# Reading a nanobody's interface with a pathogenicity island protein

The target is a pathogenicity island protein from Eubacteriales, or possibly one domain of it.

Target sequence: MQQQFNKEEVKRAILAYISKNNYVSYAELEWFFTEKQIPFKGDLDVLSGKCEHVVFWCGWSKEIFDVFGELIKEGKIHREPTQLLTYLIDGKTLDMPLVKRFWQYKTDHWLPTVFCIGPEED

Starting nanobody (VHH) sequence: EVQLVESGGGLVQPGGSLTLSCAASGFSSSVEREAWYRQAPGKKRELVAGVVTPGMTGYMDSVKGRFTISRDNAKNSVYLQMNSLRAEDTAVYYCAAKGQWMTWERYWGQGTLVTVSS

The site includes a helix carrying target Leu85, Thr86, Leu88, Ile89 and Asp90, flanked by the loop residues Gln83 and Gly91. Target Ser19 to Tyr23 and Trp31 also contribute.

Numbering is sequential along each chain, with no antibody scheme, and residues belong to the nanobody unless marked as the target's. Each mutant is compared with the parent sequence, meaning the best design so far. All structures and binding effects here are computed rather than measured.

## 1. Mutant W104L/R106H

In CDR3, Trp104 rests against target Glu28, Trp31 and Asp90. Arg106 forms a salt bridge with target Glu28 and hydrogen-bonds to the target backbone from Asn21 to Tyr23. Is W104L/R106H expected to enhance or reduce affinity?

Result: It is expected to reduce affinity greatly, so the parent sequence stays. The mutant cannot be placed reliably on the target. The smaller side chains may fail to reach the old partners.

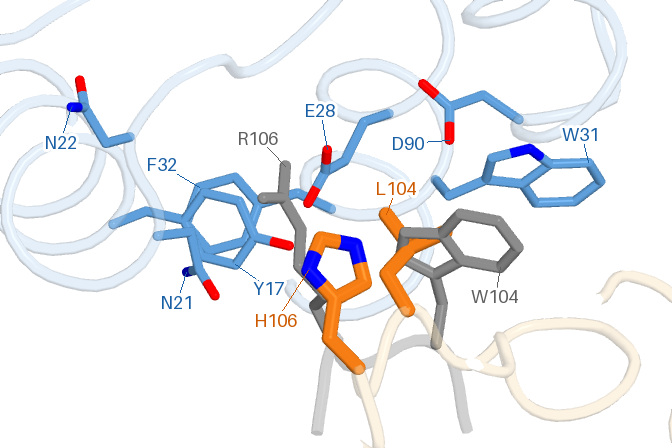
W104L/R106H near target Asn21, Glu28, Trp31 and Asp90, with old side chains gray, new ones orange and target residues blue. The close-ups each come from a single predicted structure, whose polar contacts are dashed; some don't hold up in repeat predictions, and the text doesn't count them.

## 2. Mutant T103P/W104F

Thr103 grazes target Glu35, while Trp104 meets target Glu28, Trp31 and Asp90. Can you order T103P/W104F without worrying about losing binding?

Result: No, binding is predicted to drop, and the mutant is set aside. Its position on the target is uncertain. Phenylalanine remains aromatic but offers less surface, and proline may constrain CDR3 unfavorably.

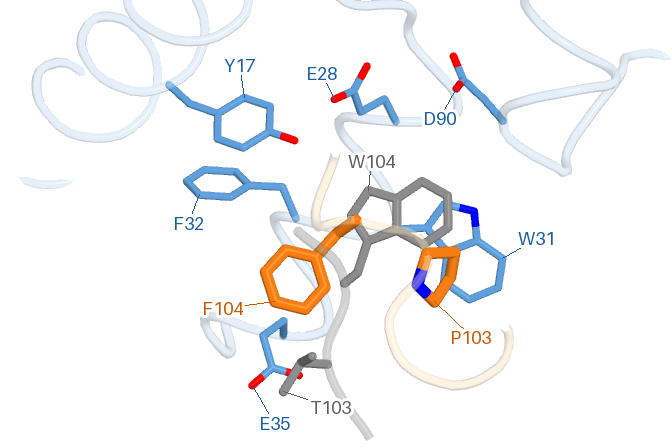
T103P/W104F near target Glu28, Trp31, Glu35 and Asp90.

## 3. Mutant V52M/E105Q

Val52 in CDR2 touches target Ile89, and Glu105 in CDR3 forms a salt bridge with target Lys20. Is V52M/E105Q likely to harm binding?

Result: No, it is predicted to be about neutral, and the parent sequence is retained. Met52 reaches both target Leu88 and Ile89, while Gln105 loses the salt bridge and only brushes target Tyr17 and Glu35. Added hydrophobic contact may offset the lost charge pair, or neither may matter much.

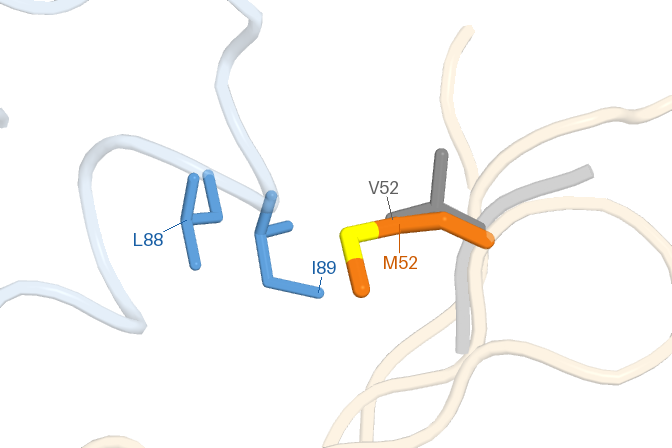
V52M beside target Leu88 and Ile89.

## 4. Mutant R33S/G50L

Arg33 in CDR1 lies against target Ile89 and hydrogen-bonds to its backbone. Gly50 in CDR2 skims target Leu85 and Ile89. Does R33S/G50L undermine what the parent sequence already does well?

Result: Yes, predicted binding falls sharply, and the mutant is dropped. No dependable bound arrangement emerges. Serine probably lacks arginine's reach, and leucine may crowd the target helix.

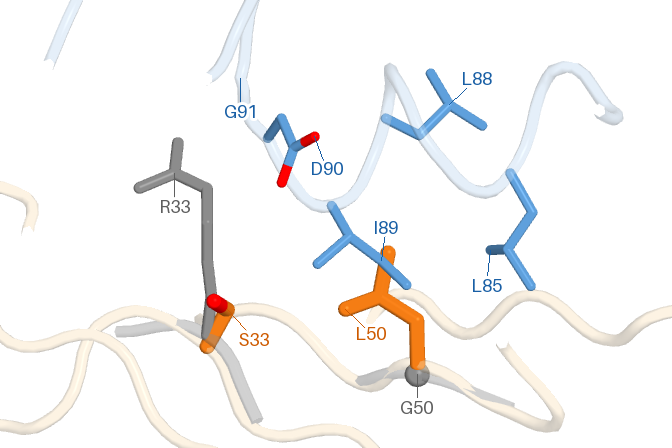
R33S/G50L laid onto the parent's pose, near target Leu85, Leu88 and Ile89.

## 5. Mutant S30V/T53I/G99Q

Ser30, Thr53 and Gly99 sit in CDR1, CDR2 and CDR3 respectively, and none touches the target consistently. Is S30V/T53I/G99Q expected to enhance or reduce affinity?

Result: It is expected to enhance affinity, and it becomes the parent sequence. The new residues also make no lasting contact. Val52 moves from target Ile89 to Leu88, Lys44 stops leaning on target Cys116, and Arg106 loses its hydrogen bond to the target Asn22 backbone. These contacts do not explain the gain, though an effect on loop shape is possible.

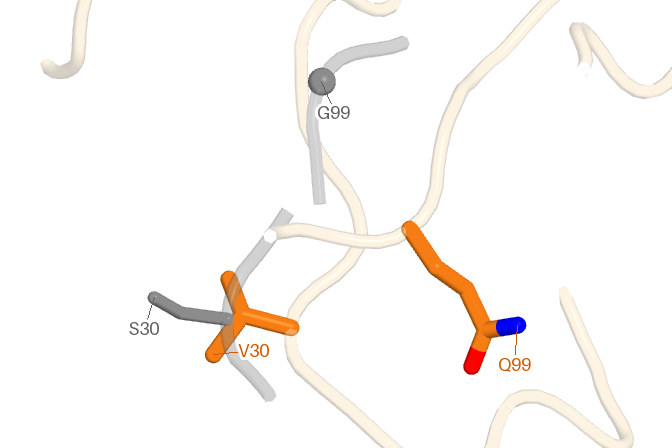
S30V and G99Q, with no target residue close enough to draw.

## 6. Mutant G58N/W104R

Gly58 in CDR2 lightly touches target Leu85, and Trp104 now rests on target Trp31 and Glu35. Can you order G58N/W104R without fear of weaker binding?

Result: No, binding is predicted to drop steeply, so the parent sequence stands. The complex cannot be modelled with confidence. Position 58 may need glycine's small size or flexibility, although the loss of tryptophan could also contribute.

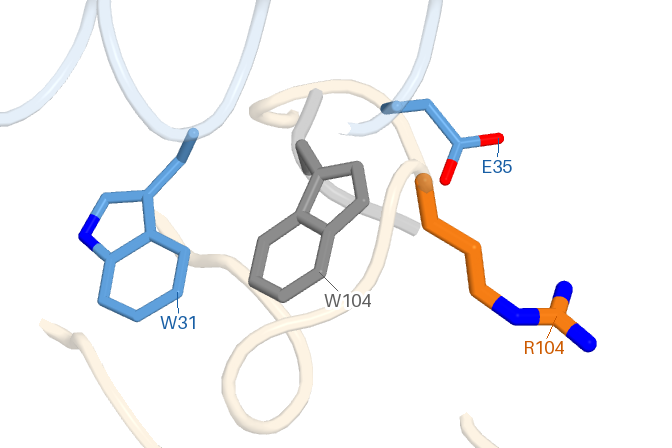
W104R laid onto the parent's pose, near target Trp31 and Glu35.

## 7. Mutant G50T/Y59F/E105D

Gly50 grazes target Ile89, Tyr59 in CDR2 brushes target Gln83 and Leu85, and Glu105 pairs with target Lys20. Is G50T/Y59F/E105D likely to harm binding?

Result: Yes, it is predicted to be very harmful and is not kept. No trustworthy pose is available. Y59F and E105D are chemically conservative, which casts suspicion on the added bulk at position 50, but the effects cannot be separated.

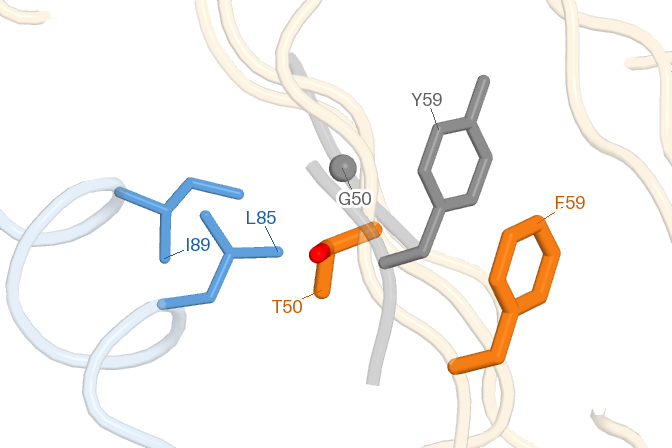
G50T and Y59F near target Leu85 and Ile89.

## 8. Mutant G58M/W104H

Gly58 sits at the edge of target Leu85, while Trp104 contacts target Trp31 and Glu35. Does G58M/W104H undermine the parent sequence's hold on the target?

Result: Yes, computed binding is far weaker, and the parent sequence stays. The new contacts are uncertain. Methionine, like asparagine before it, may not fit at position 58, but again Trp104 changes too.

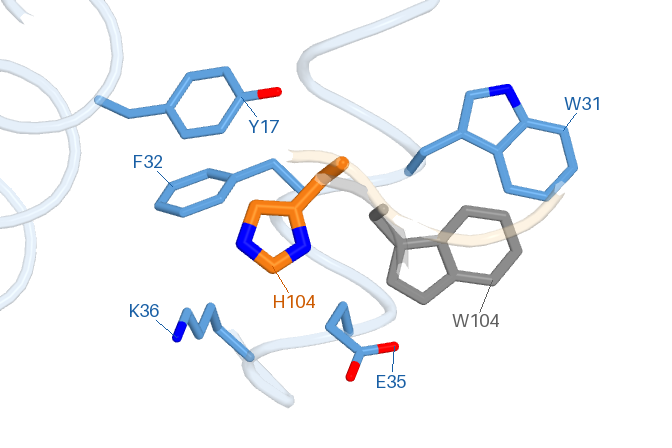
W104H near target Trp31, Phe32 and Glu35.

## 9. Mutant Y59L/W104K

Tyr59 makes glancing contact with target Gln83 and Leu85, and Trp104 lies against target Trp31 and Glu35. Is Y59L/W104K expected to enhance or reduce affinity?

Result: It is expected to enhance affinity, and both substitutions enter the parent sequence. Leu59 only skims target Leu85, and Lys104 only skims target Glu35, so the contacts explain little. Lysine may find some attraction to the glutamate, or leucine may suit CDR2 better. Tryptophan at 104 is evidently replaceable in this setting.

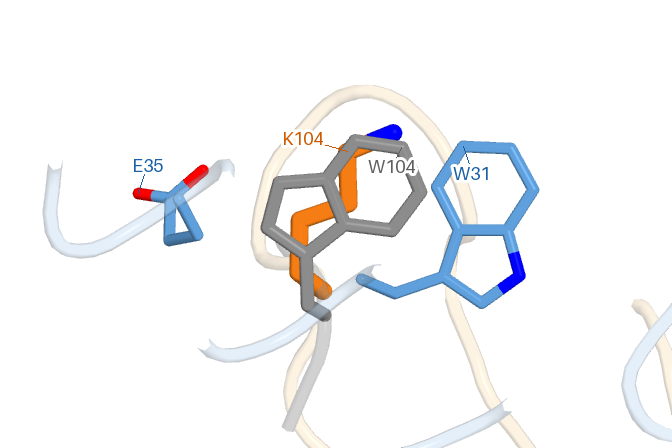
W104K beside target Trp31 and Glu35.

## 10. Mutant R33N/V52F/R106Y

Arg33 rests on target Ile89 and bonds to its backbone, and Val52 touches target Leu88. Arg106 engages target Glu28 and the target Asn21 backbone. Can you order R33N/V52F/R106Y without worrying about losing binding?

Result: No, a large loss is predicted, and the mutant is discarded. Asn33 keeps only the hydrogen bond, Phe52 spreads over target Leu85, Leu88 and Ile89, and Tyr106 hydrogen-bonds to target Asp90. Lys44 and Lys104 gain contact with target Asn22 and Trp31 respectively, but Leu47 loses target Tyr23 and Trp108 loses target Asn21. The losses apparently outweigh the gains.

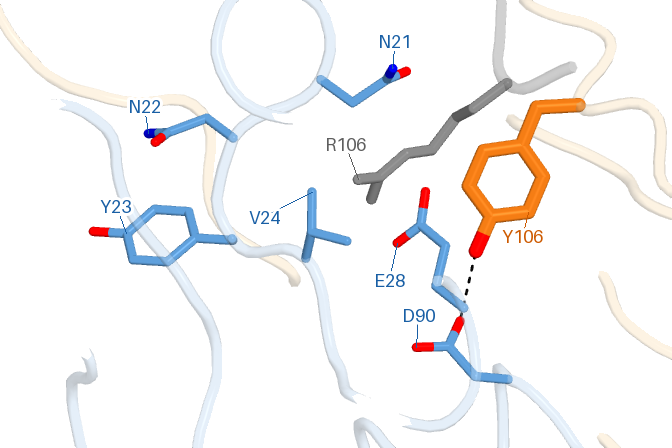
R106Y near target Asn21, Tyr23, Glu28 and Asp90.

## 11. Mutant R33K/K104F

Arg33 holds target Ile89 through close contact and a hydrogen bond to its backbone, while Lys104 just reaches target Glu35. Is R33K/K104F likely to harm binding?

Result: Yes, severe harm is predicted, so the parent sequence remains. Lys33 preserves both interactions, and Phe104 settles against target Glu28 and Trp31. Val52 switches from target Leu88 to Ile89, Met56 meets target Leu88, and Lys98 gains a salt bridge with target Asp90. These plausible contacts do not account for the loss.

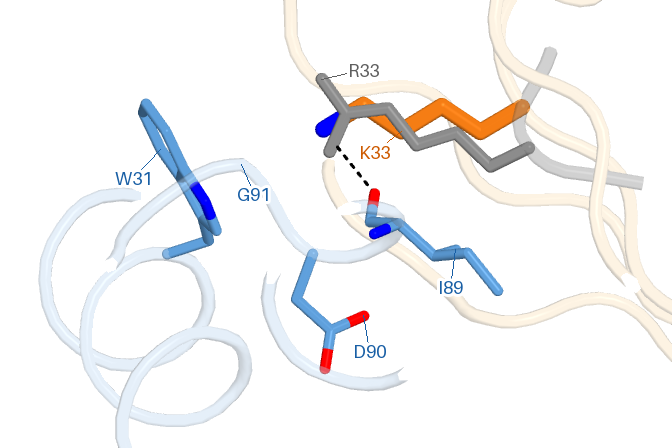
R33K near target Trp31, Ile89, Asp90 and Gly91.

## 12. Mutant E34M/V52S

Glu34 in CDR1 has no persistent target contact, and Val52 leans on target Leu88. Does E34M/V52S undermine what the parent sequence does well?

Result: Yes, predicted binding is much poorer, and neither substitution is kept. The binding geometry is unresolved. Polar serine probably suits target Leu88 less well than valine does, and replacing Glu34 may disturb the nanobody itself.

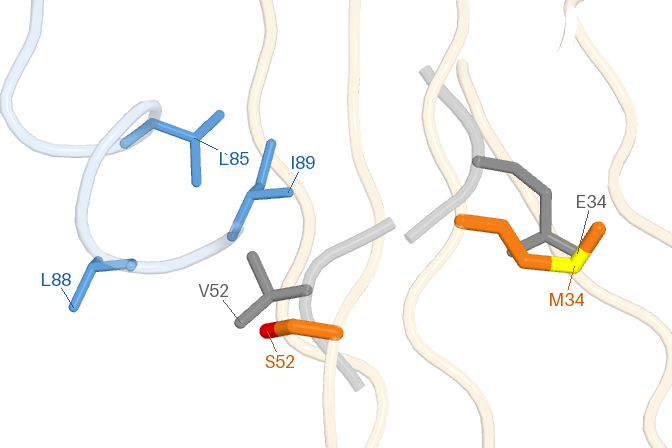
E34M/V52S with target Leu85, Leu88 and Ile89.

## 13. Mutant R33Y/L59Y

Arg33 lies along target Ile89 and bonds to its backbone, and Leu59 grazes target Leu85. Is R33Y/L59Y expected to enhance or reduce affinity?

Result: It is expected to reduce affinity greatly, leaving the parent sequence unchanged. The mutant has no reliable placement. Earlier parents accommodate Tyr59, so the likelier cause is a rigid ring replacing the flexible, charged Arg33.

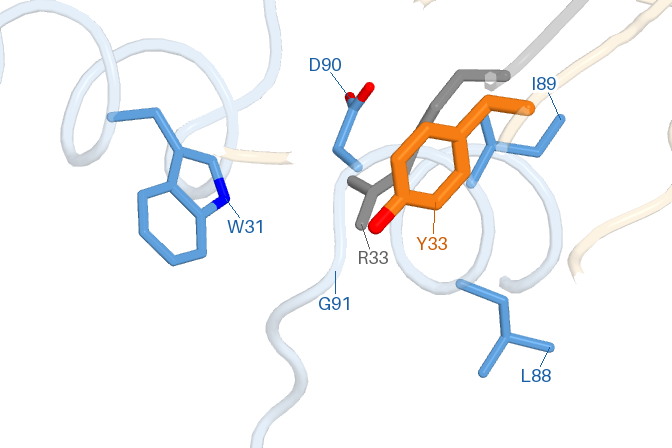
R33Y near target Trp31, Leu88, Ile89 and Asp90.

## 14. Mutant K104W/R106E

Lys104 brushes target Glu35. Arg106 forms a salt bridge with target Glu28 and a hydrogen bond to the target Asn21 backbone. Can you order K104W/R106E without fear of weaker binding?

Result: Yes, binding is predicted to improve greatly, and this mutant becomes the parent sequence. The nanobody shifts on the target. Trp104 nestles against target Trp31, Asp90 and Gly91, while Glu106 has no regular partner.

Arg33 gains contact with target Gly91, Ala35 with target Ile89, and Lys44 with target Asn22. The Arg33 hydrogen bond moves from the backbone of target Ile89 to that of Leu88, Leu47 leaves target Tyr23, and Trp108 loses its bond to target Asn21. Reversing the charge at 106 may release the old anchor and let tryptophan seat better, but neither substitution is tested alone.

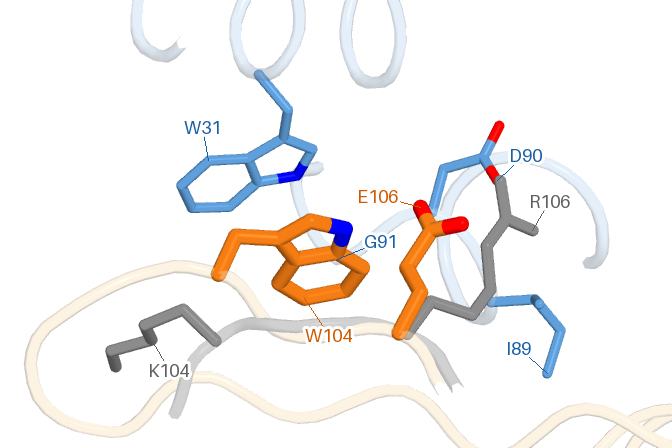
K104W/R106E with the old binder laid onto the new pose, near target Trp31, Ile89, Asp90 and Gly91.

## 15. Mutant R33N/L59F/K98T

Arg33 bonds to the target Leu88 backbone and touches target Ile89 and Gly91. The Leu59 backbone hydrogen-bonds to target Gln83. Lys98 in CDR3 rests on target Ile89 and pairs with target Asp90. Is R33N/L59F/K98T likely to harm binding?

Result: Yes, it is predicted to be very harmful and is set aside. No convincing complex emerges. Removing two long, positive side chains probably costs both hydrophobic contact and charge attraction at the end of the target helix.

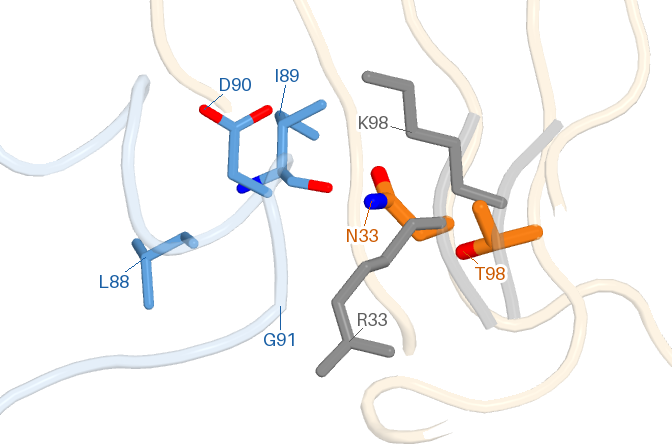
R33N and K98T laid onto the parent's pose, near target Leu88, Ile89, Asp90 and Gly91.

## 16. Mutant M56S/G58E

In CDR2, Met56 lies against target Leu88 and Gly58 skims target Leu85. Does M56S/G58E undermine the parent sequence's fit to the target?

Result: Yes, computed binding weakens greatly, so the parent sequence holds. The pose is too uncertain to assign contacts. Serine probably gives up a hydrophobic contact, and glutamate may force bulk and charge against a nonpolar patch.

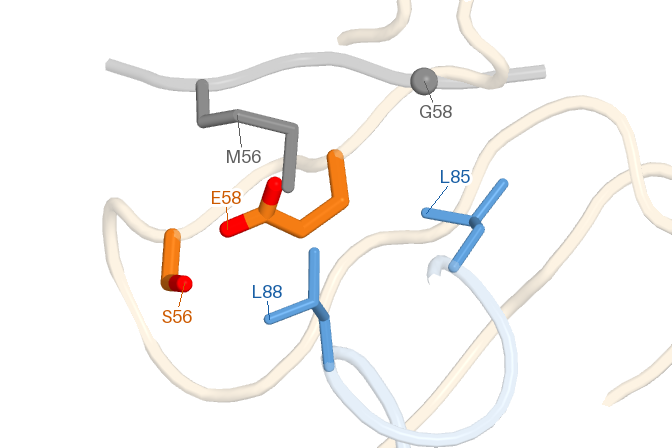
M56S/G58E beside target Leu85 and Leu88.

## 17. Mutant R33Q/G50R/L59F

Arg33 engages target Leu88, Ile89 and Gly91, Gly50 grazes target Leu85 and Ile89, and the Leu59 backbone bonds to target Gln83. Is R33Q/G50R/L59F expected to enhance or reduce affinity?

Result: It is expected to reduce affinity sharply and is not carried forward. Its bound position is unclear. Glutamine lacks arginine's charge and length, while Arg50 may obstruct the target helix, as leucine and threonine may at the same position.

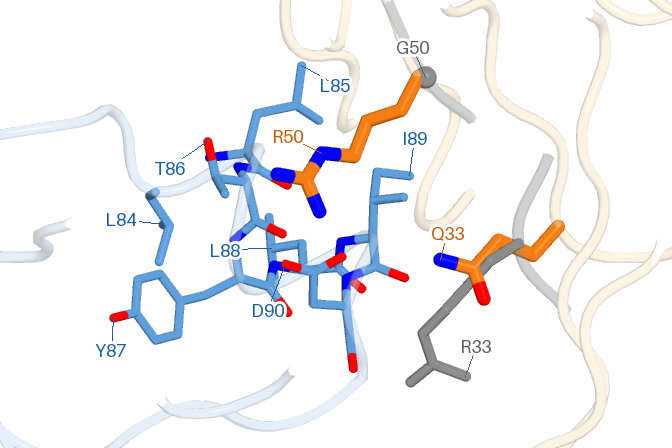
R33Q and G50R laid onto the parent's pose, near target Leu85, Leu88, Ile89 and Asp90.

## 18. Mutant V52Y/L59R

Val52 touches target Leu88, and Leu59 hydrogen-bonds through its backbone to target Gln83. Can you order V52Y/L59R without worrying about losing binding?

Result: No, binding is predicted to drop, and the parent sequence stays. Tyr52 covers target Leu85, Leu88 and Ile89, but Arg59 loses the hydrogen bond and only brushes target Gln83 and Leu85. Since that bond uses the nanobody's backbone, its loss suggests a small displacement of CDR2, which either substitution could cause.

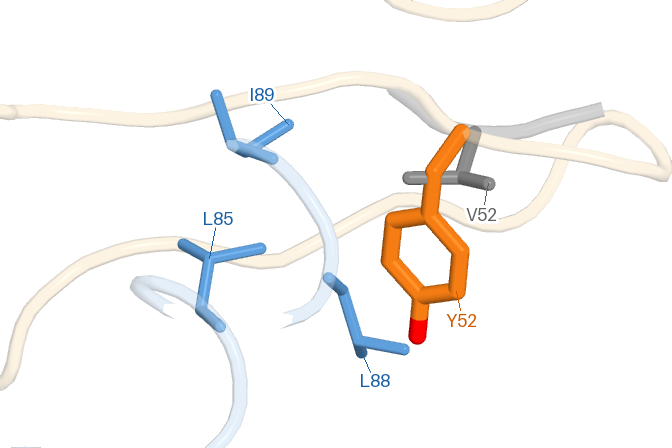
V52Y beside target Leu85, Leu88 and Ile89.

## The best design and what the target wants

Mutant 14 is the best design overall, with a confidently modelled interface and far better predicted binding than the start. It differs from the start by S30V/T53I/Y59L/G99Q/R106E, with position 104 back at tryptophan.

Final sequence: EVQLVESGGGLVQPGGSLTLSCAASGFSSVVEREAWYRQAPGKKRELVAGVVIPGMTGLMDSVKGRFTISRDNAKNSVYLQMNSLRAEDTAVYYCAAKQQWMTWEEYWGQGTLVTVSS

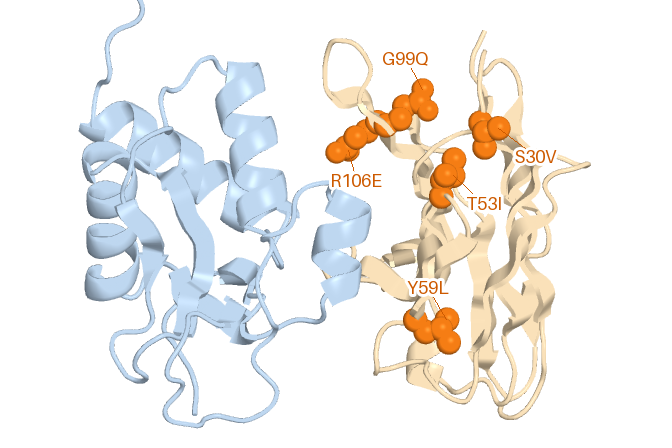
The final complex, with the target pale blue, the binder pale orange and side chains that differ from the start as orange spheres.

The predictions favor a nonpolar surface against target Leu85, Leu88 and Ile89, supplied by Ala35, Leu47, Val52, Met56 and Met60. They favor long, positive side chains at the end of that helix, where Arg33 bonds to the target Leu88 backbone and Lys98 pairs with target Asp90. Trp104 and Gln100 cover target Trp31, and the best combination joins tryptophan at 104 with glutamate at 106. Around this core, Asp61 and the Leu59 backbone hydrogen-bond to target Gln83, while framework Lys44 meets target Ser19 and Asn22, and Glu46 meets target Tyr23.

The predictions disfavor every mutant that replaces Arg33, even with lysine, or adds a side chain at Gly50 or Gly58. Mutants with serine at 52 or 56, or an aromatic ring at 52, also fare worse, even when the ring touches more of the target. Because substitutions always come in groups, these are patterns rather than isolated effects. On balance, the predictions favor keeping Arg33 and both glycines, with nonaromatic hydrophobic side chains facing the target helix.